Reworking a nanobody against a bacterial nucleoside kinase, swap by swap

The target is a nucleoside kinase from Bacillaceae, and the chain used here may be one domain of it.

Target sequence: MIITYPLFIVTGISGSGKSATSLELQKIMVDLNVNVFDMDLIVNDENYQQACDNWLKIAYYSAYSGRYTVLFGHVPDPYNIEICDHFPFFSPVHYLHLYCNDEARTERLTARGKWTEKSIEYMNALSEKLVLEAQTSSPPIPAIDTSFTSPSQVAKLIKTWILKNFPK

Starting nanobody sequence: DVQLVESGGGLVQPGGSLRLSCAASESIFRDSAMAWYRQGPGEQRELVAVITSSGSTEYADSVKGRFTISRDNAKNMVYLLMSNLRPEDTAVYYCNRSGNGPWGQGTQVTVSS

The predicted pose of the binder on its target:
């Protein structure tokens, strides 16, 4: 019994506001049959690839039971959500990218207290690369700048995007 | 850059057999679960069969017992052996690791008396 379901993936690296946004989205999606999960909740470096497939299993069985899923997270190289055993069971997969400017990222990561200047510089460069990749993707991946927009307002934009892409 | 090439389709009578082939680029095929999808006239594309990188398989109920998916990891090839074909199996067949694309041209299977 194989039925495909839509899947929603909101990408964003550390400092992009993805965690705060996911919490706000969860609050405003409570009356809909939608799960909102942060992929970082059950991963570490040694099991990222298996954790990606575990998230897809959860999303699939949730959809089978009538609940679609929004996954928040950035899957770093060399891991790849698209090679997971359960990825073929989703059609379509909708991507959206969260990013912020370097100043906002630096402020947010510095406030966390575990980030070195060198690691923040790396994340700034990675963010620029990912924004370009979203813009040049086919089709282009929509992106939301979180630099000056509160997590609650970003969540409202994401909700609109989800509802626009709900199957009829 | 050609990423997916499906072949082996054709016109066949009900009860007949066909073997579809998919040549995939290394970048799509390596370590991936691979699948066959099909799209009938006026229909949405649907998942037909999945084979994981380790070789485990799953099938749509409509094709269980009639279709067999297999893979050759050394050649980056995926196959769909279709037996006891029915008119409702008429579709363009696509292979991929993703229901999102990118898609090859597909291969047409037409089951008609």

Nobody measured binding here: the structures and the effects described below all came out of a model that predicts structures.

The first variant was S56G, a swap in CDR2 (residues are counted straight along each chain, not by an antibody scheme). So, S56G versus the current lead, which was still the starting design: the two were predicted to bind about the same. S56 had no lasting contact with the target, and neither did G56. Losing a small hydroxyl that touched nothing probably cost nothing. The starting design stayed in the lead.

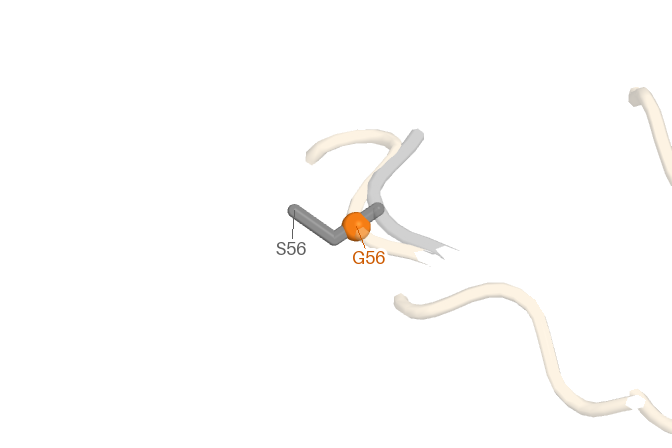
Close-up of S56G, with the old side chain in gray and the new one in orange; target residues would be blue, but none is close enough to be drawn. Only one of the repeated predictions is pictured each time, with dashes for its possible hydrogen bonds; the text counts only contacts that most of the models share.

Next came G99S/N100R, two neighbors in CDR3. G99S/N100R against the target: strongly unfavorable, by prediction. In the lead, the backbone of G99 hydrogen-bonded to the target's S91, while the side chain of N100 hydrogen-bonded to the backbone of the target's V93 and rested against that residue. The model could not place either new residue with confidence. Arginine is much longer than asparagine and charged, so it may not have fitted in its place, but the pair was tested together and the blame cannot be divided. The lead did not change.

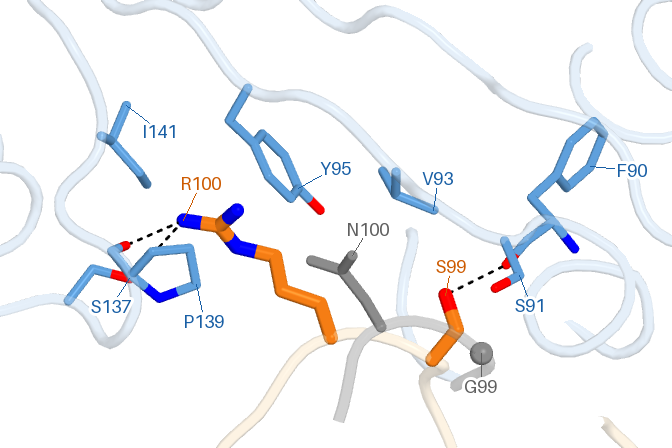
Close-up of G99S/N100R, with the target's S91, V93 and Y95 among the residues drawn.

R97T changed another CDR3 residue. What it produced, where the target is concerned, was much weaker predicted binding. R97 had formed a salt bridge with the target's E82, and T97 had no reliable placement. Threonine carries no charge, so it could not have replaced that salt bridge, which is the likely reason for the loss. R97 was kept.

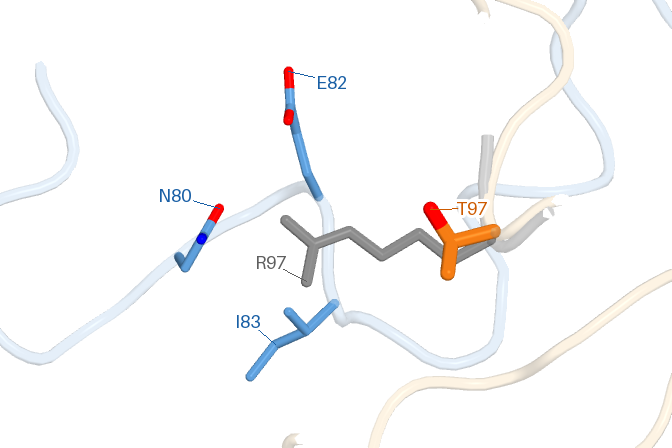
Close-up of R97T, beside the target's N80, E82 and I83.

A35S/G99A paired a CDR1 swap with one in CDR3. Together they were predicted to leave the nanobody a far weaker binder of the target. A35 had sat against the target's P88, and G99 had made its backbone hydrogen bond to S91; the modelled positions of S35 and A99 were both uncertain. Serine puts a polar group beside a nonpolar proline, and alanine adds a side chain where there was none. Either could have hurt, and this variant does not say which did. Neither swap was carried forward.

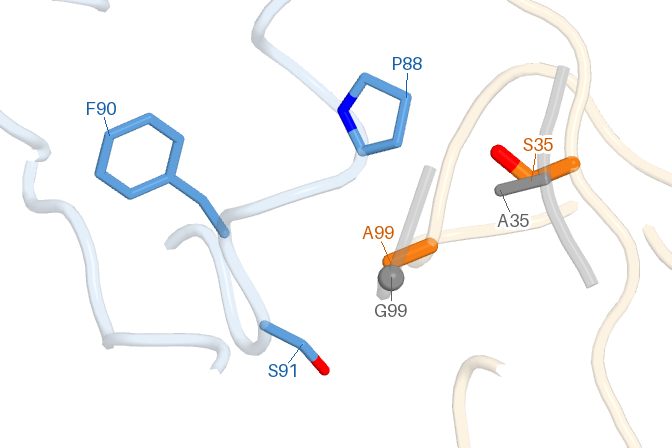
Close-up of A35S/G99A, with the target's P88, F90 and S91.

G99R tested position 99 alone. The variant's affinity was predicted to sink far below that of the current lead. The backbone hydrogen bond from G99 to the target's S91 gave way to an arginine the model could not settle. A long, charged side chain had been added where glycine has none, and there was probably no good space for it. The lead stood.

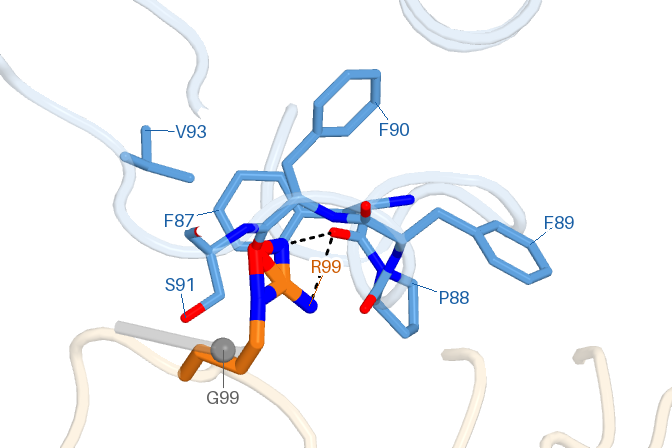
Close-up of G99R, with the target's P88, F90, S91 and V93 among the residues drawn.

R97S/G99F changed two CDR3 positions already seen. Carrying both swaps, the complex with the target was predicted to be far less stable than the current lead. The salt bridge from R97 to the target's E82 and the backbone bond from G99 to S91 were both at stake, and neither S97 nor F99 could be placed with confidence. Serine, like threonine, has no charge to offer E82, while phenylalanine brings bulk to position 99. Their shares in the loss remain unknown, and the lead was unchanged.

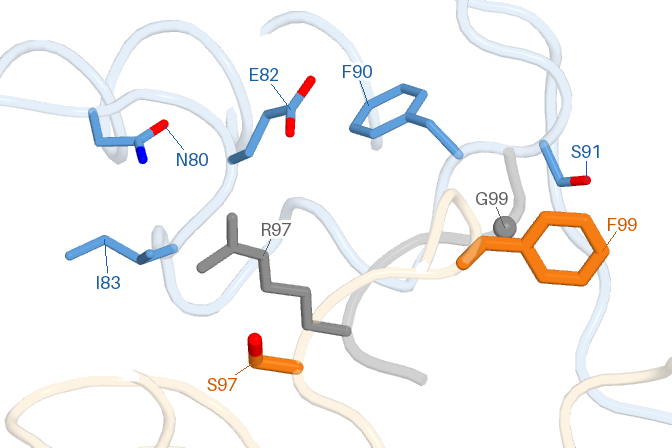
Close-up of R97S/G99F, with the target's E82, F90 and S91 among the residues drawn.

D31L moved to CDR1. So, D31L versus the current lead: the variant was predicted to bind more weakly, though the drop was smaller than those just described. D31 had only grazed the target's I83, and L31 did no more. A greasy leucine near an isoleucine might sound promising, yet it gained no firmer contact, and the contacts do not explain why it did worse. D31 remained.

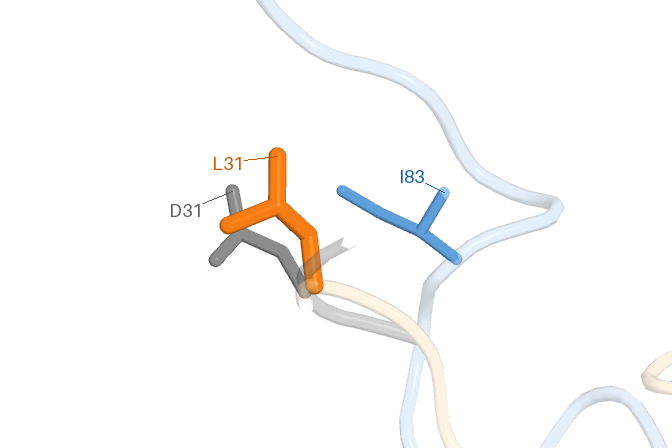
Close-up of D31L, beside the target's I83.

G99I was another single swap at position 99. G99I against the target: strongly unfavorable, again by prediction. The backbone bond of G99 to the target's S91 was replaced by an isoleucine with no dependable position. Isoleucine is uncharged, so charge alone cannot account for what happened with arginine; the bulk the two share is the simpler inference. Glycine stayed.

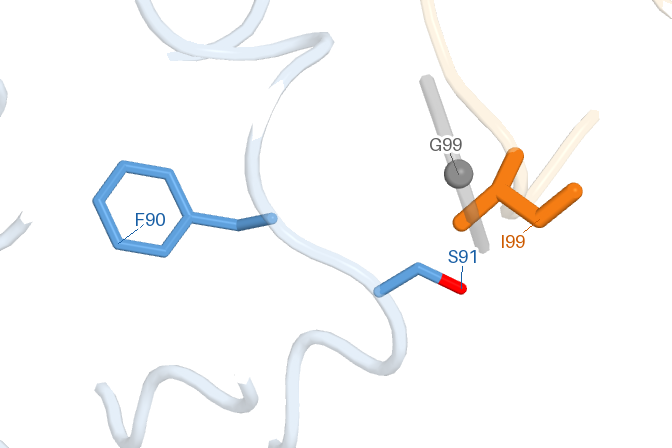
Close-up of G99I, beside the target's F90 and S91.

D31G/G101S joined a CDR1 swap to one in CDR3. What the pair produced, where the target is concerned, was tighter predicted binding. G31 still only brushed the target's I83. G101 had touched nothing steadily, whereas S101 came into light contact with the target's S138 and P139. Against that, the backbone bond from G99 to S91 was no longer seen. These changes are too small and too mixed to explain the gain, and the two swaps were not separated. Both went into the new lead.

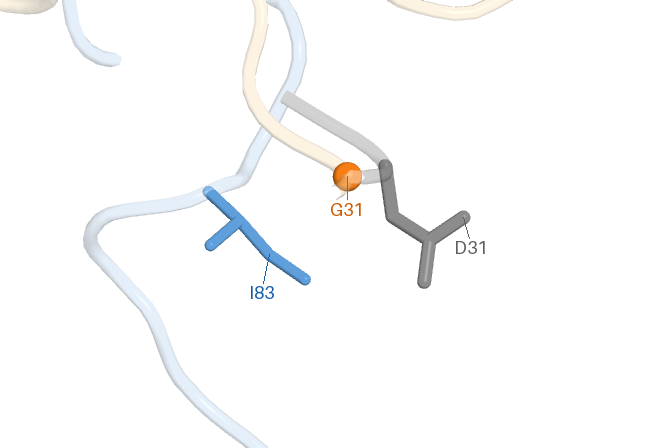
Close-up of the D31G swap, beside the target's I83.

I28F, in CDR1, was built on that lead. The swap was predicted to leave the nanobody a stronger binder of the target. Neither I28 nor F28 had a steady contact with it, so the contacts offer no explanation. The larger aromatic ring may have acted within the nanobody itself, but that is only a guess. F28 joined the lead.

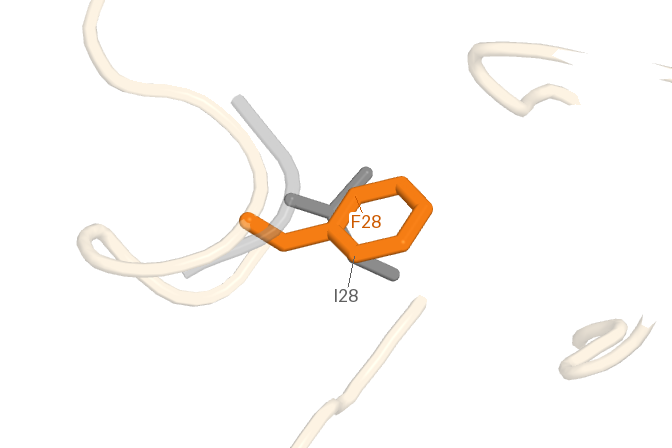
Close-up of I28F, with no target residue close enough to be drawn.

G31D/S101G put back the original residues at those two positions while keeping F28. The variant's affinity was predicted to sink far below that of the current lead. D31 grazed the target's I83 just as G31 had, and G101 lost the light touch on S138 and P139. This agrees with the earlier gain from the opposite swaps, but again the two moved together, so neither can be credited alone. G31 and S101 stayed.

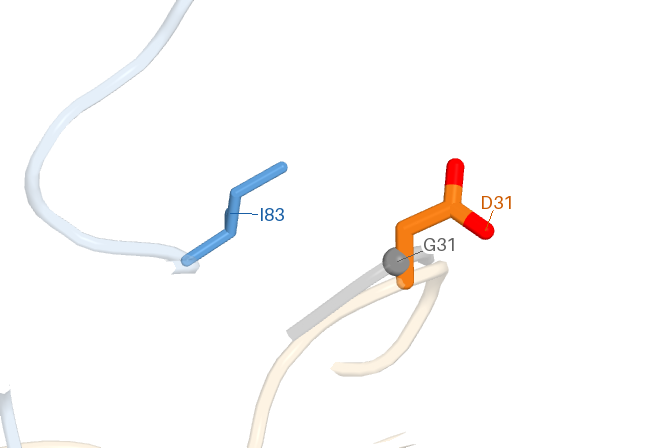
Close-up of the G31D swap, beside the target's I83.

E58V/G99Y combined CDR2 and CDR3. Carrying it, the complex with the target was predicted to be far less stable than the current lead. V58 kept the contact that E58 had with the target's F89. In the lead, G99 now paired backbone to backbone with the target's F90; Y99 lay against S91 instead. Contacts of the nanobody's A35, D61 and R97 with the target's P88, M1 and E82 were lost as well. The bulk of tyrosine may have disturbed the fit, though E58V cannot be cleared. Both swaps were dropped.

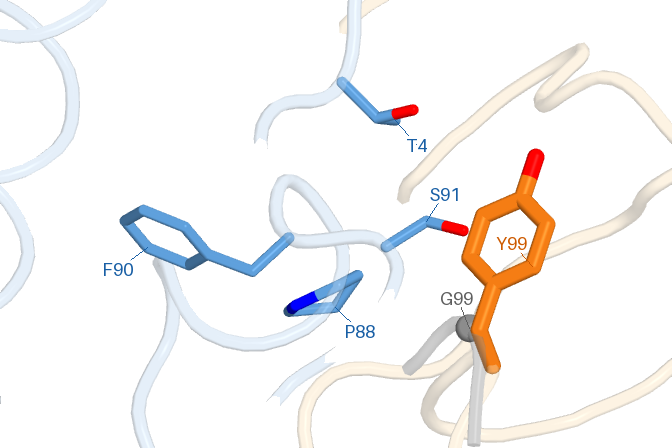
Close-up of the G99Y swap, with the target's T4, P88, F90 and S91.

S32T/N100F touched CDR1 and CDR3. So, S32T/N100F versus the current lead: the variant was predicted to bind far more weakly. S32 had rested on the target's I83, and the side chain of N100 had hydrogen-bonded to the backbone of V93. Neither replacement was confidently placed. Phenylalanine's side chain cannot form such a hydrogen bond, which probably mattered, but the part played by S32T is unknown. The lead held.

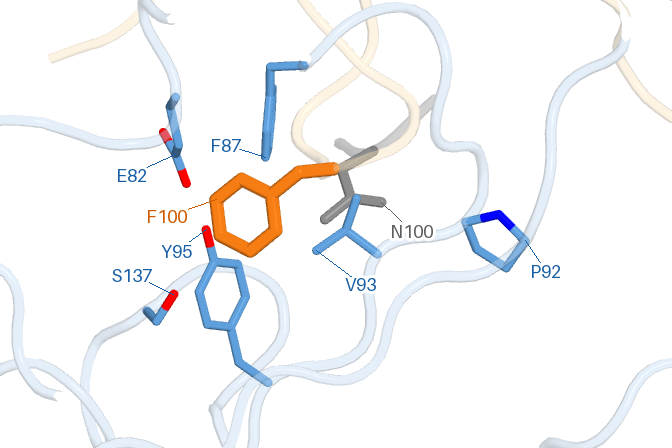
Close-up of the N100F swap, with the target's F87, V93 and Y95 among the residues drawn.

A33V was a single swap in CDR1. A33V against the target: strongly unfavorable, as predicted by the model. A33 had paired backbone to backbone with the target's I83 and sat against D85 and P88, while V33 found no trustworthy position. Valine is only a little larger than alanine, so the space here is probably tight. A33 was retained.

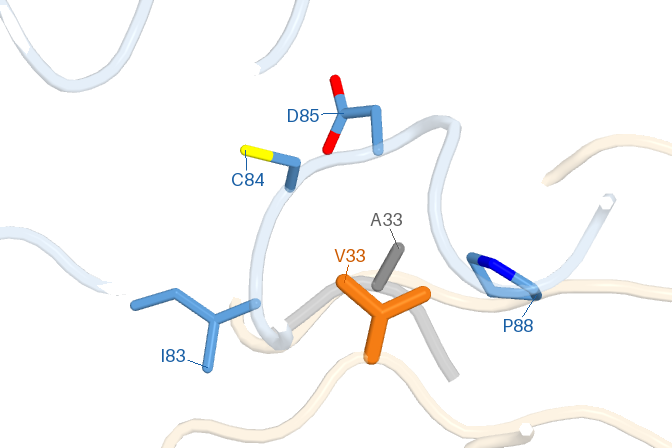
Close-up of A33V, with the target's I83, C84, D85 and P88.

S32A/E58T was the last variant. What it produced, where the target is concerned, was tighter predicted binding. A32 still rested on the target's I83 and T58 on F89, and the nanobody's A60 gained a contact with I2. Both swaps removed polarity or charge beside hydrophobic target residues, which may have helped, though their effects were not separated. Both entered the lead.

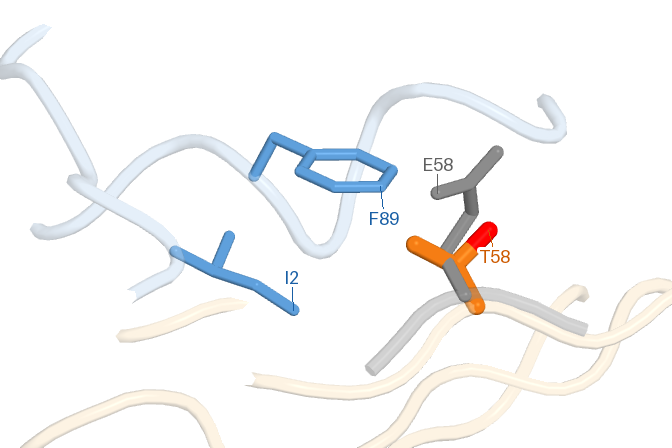
Close-up of the E58T swap, beside the target's I2 and F89.

That variant was the best overall, predicted to bind far better than the starting design. It differs by I28F, D31G, S32A, E58T and G101S.

Final nanobody sequence: DVQLVESGGGLVQPGGSLRLSCAASESFFRGAAMAWYRQGPGEQRELVAVITSSGSTTYADSVKGRFTISRDNAKNMVYLLMSNLRPEDTAVYYCNRSGNSPWGQGTQVTVSS

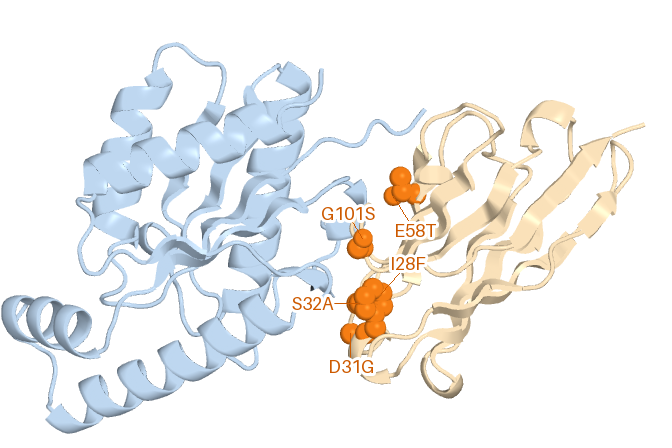
The whole final complex, with the target in pale blue, the nanobody in pale orange and the five changed side chains as orange spheres.

What does this target want from a binder? In CDR3, the predictions favor an arginine at 97 to meet the charge of the target's E82, since uncharged replacements came out far worse alone or in company. They favor glycine at 99: arginine and isoleucine each failed there alone, and serine, alanine, phenylalanine and tyrosine failed alongside other swaps. Asparagine at 100, whose side chain bonds to the backbone of V93, also looks worth keeping, although it was only ever changed with a partner.

In CDR1, position 33 favors a side chain as small as alanine. Small, nonpolar alanine also suits position 35, beside P88, though serine was tried there only with G99A. Alanine at 32 and threonine at 58 came out well as a pair beside I83 and F89, as did glycine at 31 with serine at 101. Leucine at 31 is best avoided, and phenylalanine at 28 is favored for reasons the contacts do not show.

The rest of the interface was never varied. L47 and V50 offer nonpolar side chains to a patch that includes I2, P88 and F89, while the side chains of Y37 and D61 hydrogen-bond to the backbones of P88 and M1. Keeping them is the cautious choice, not a tested one.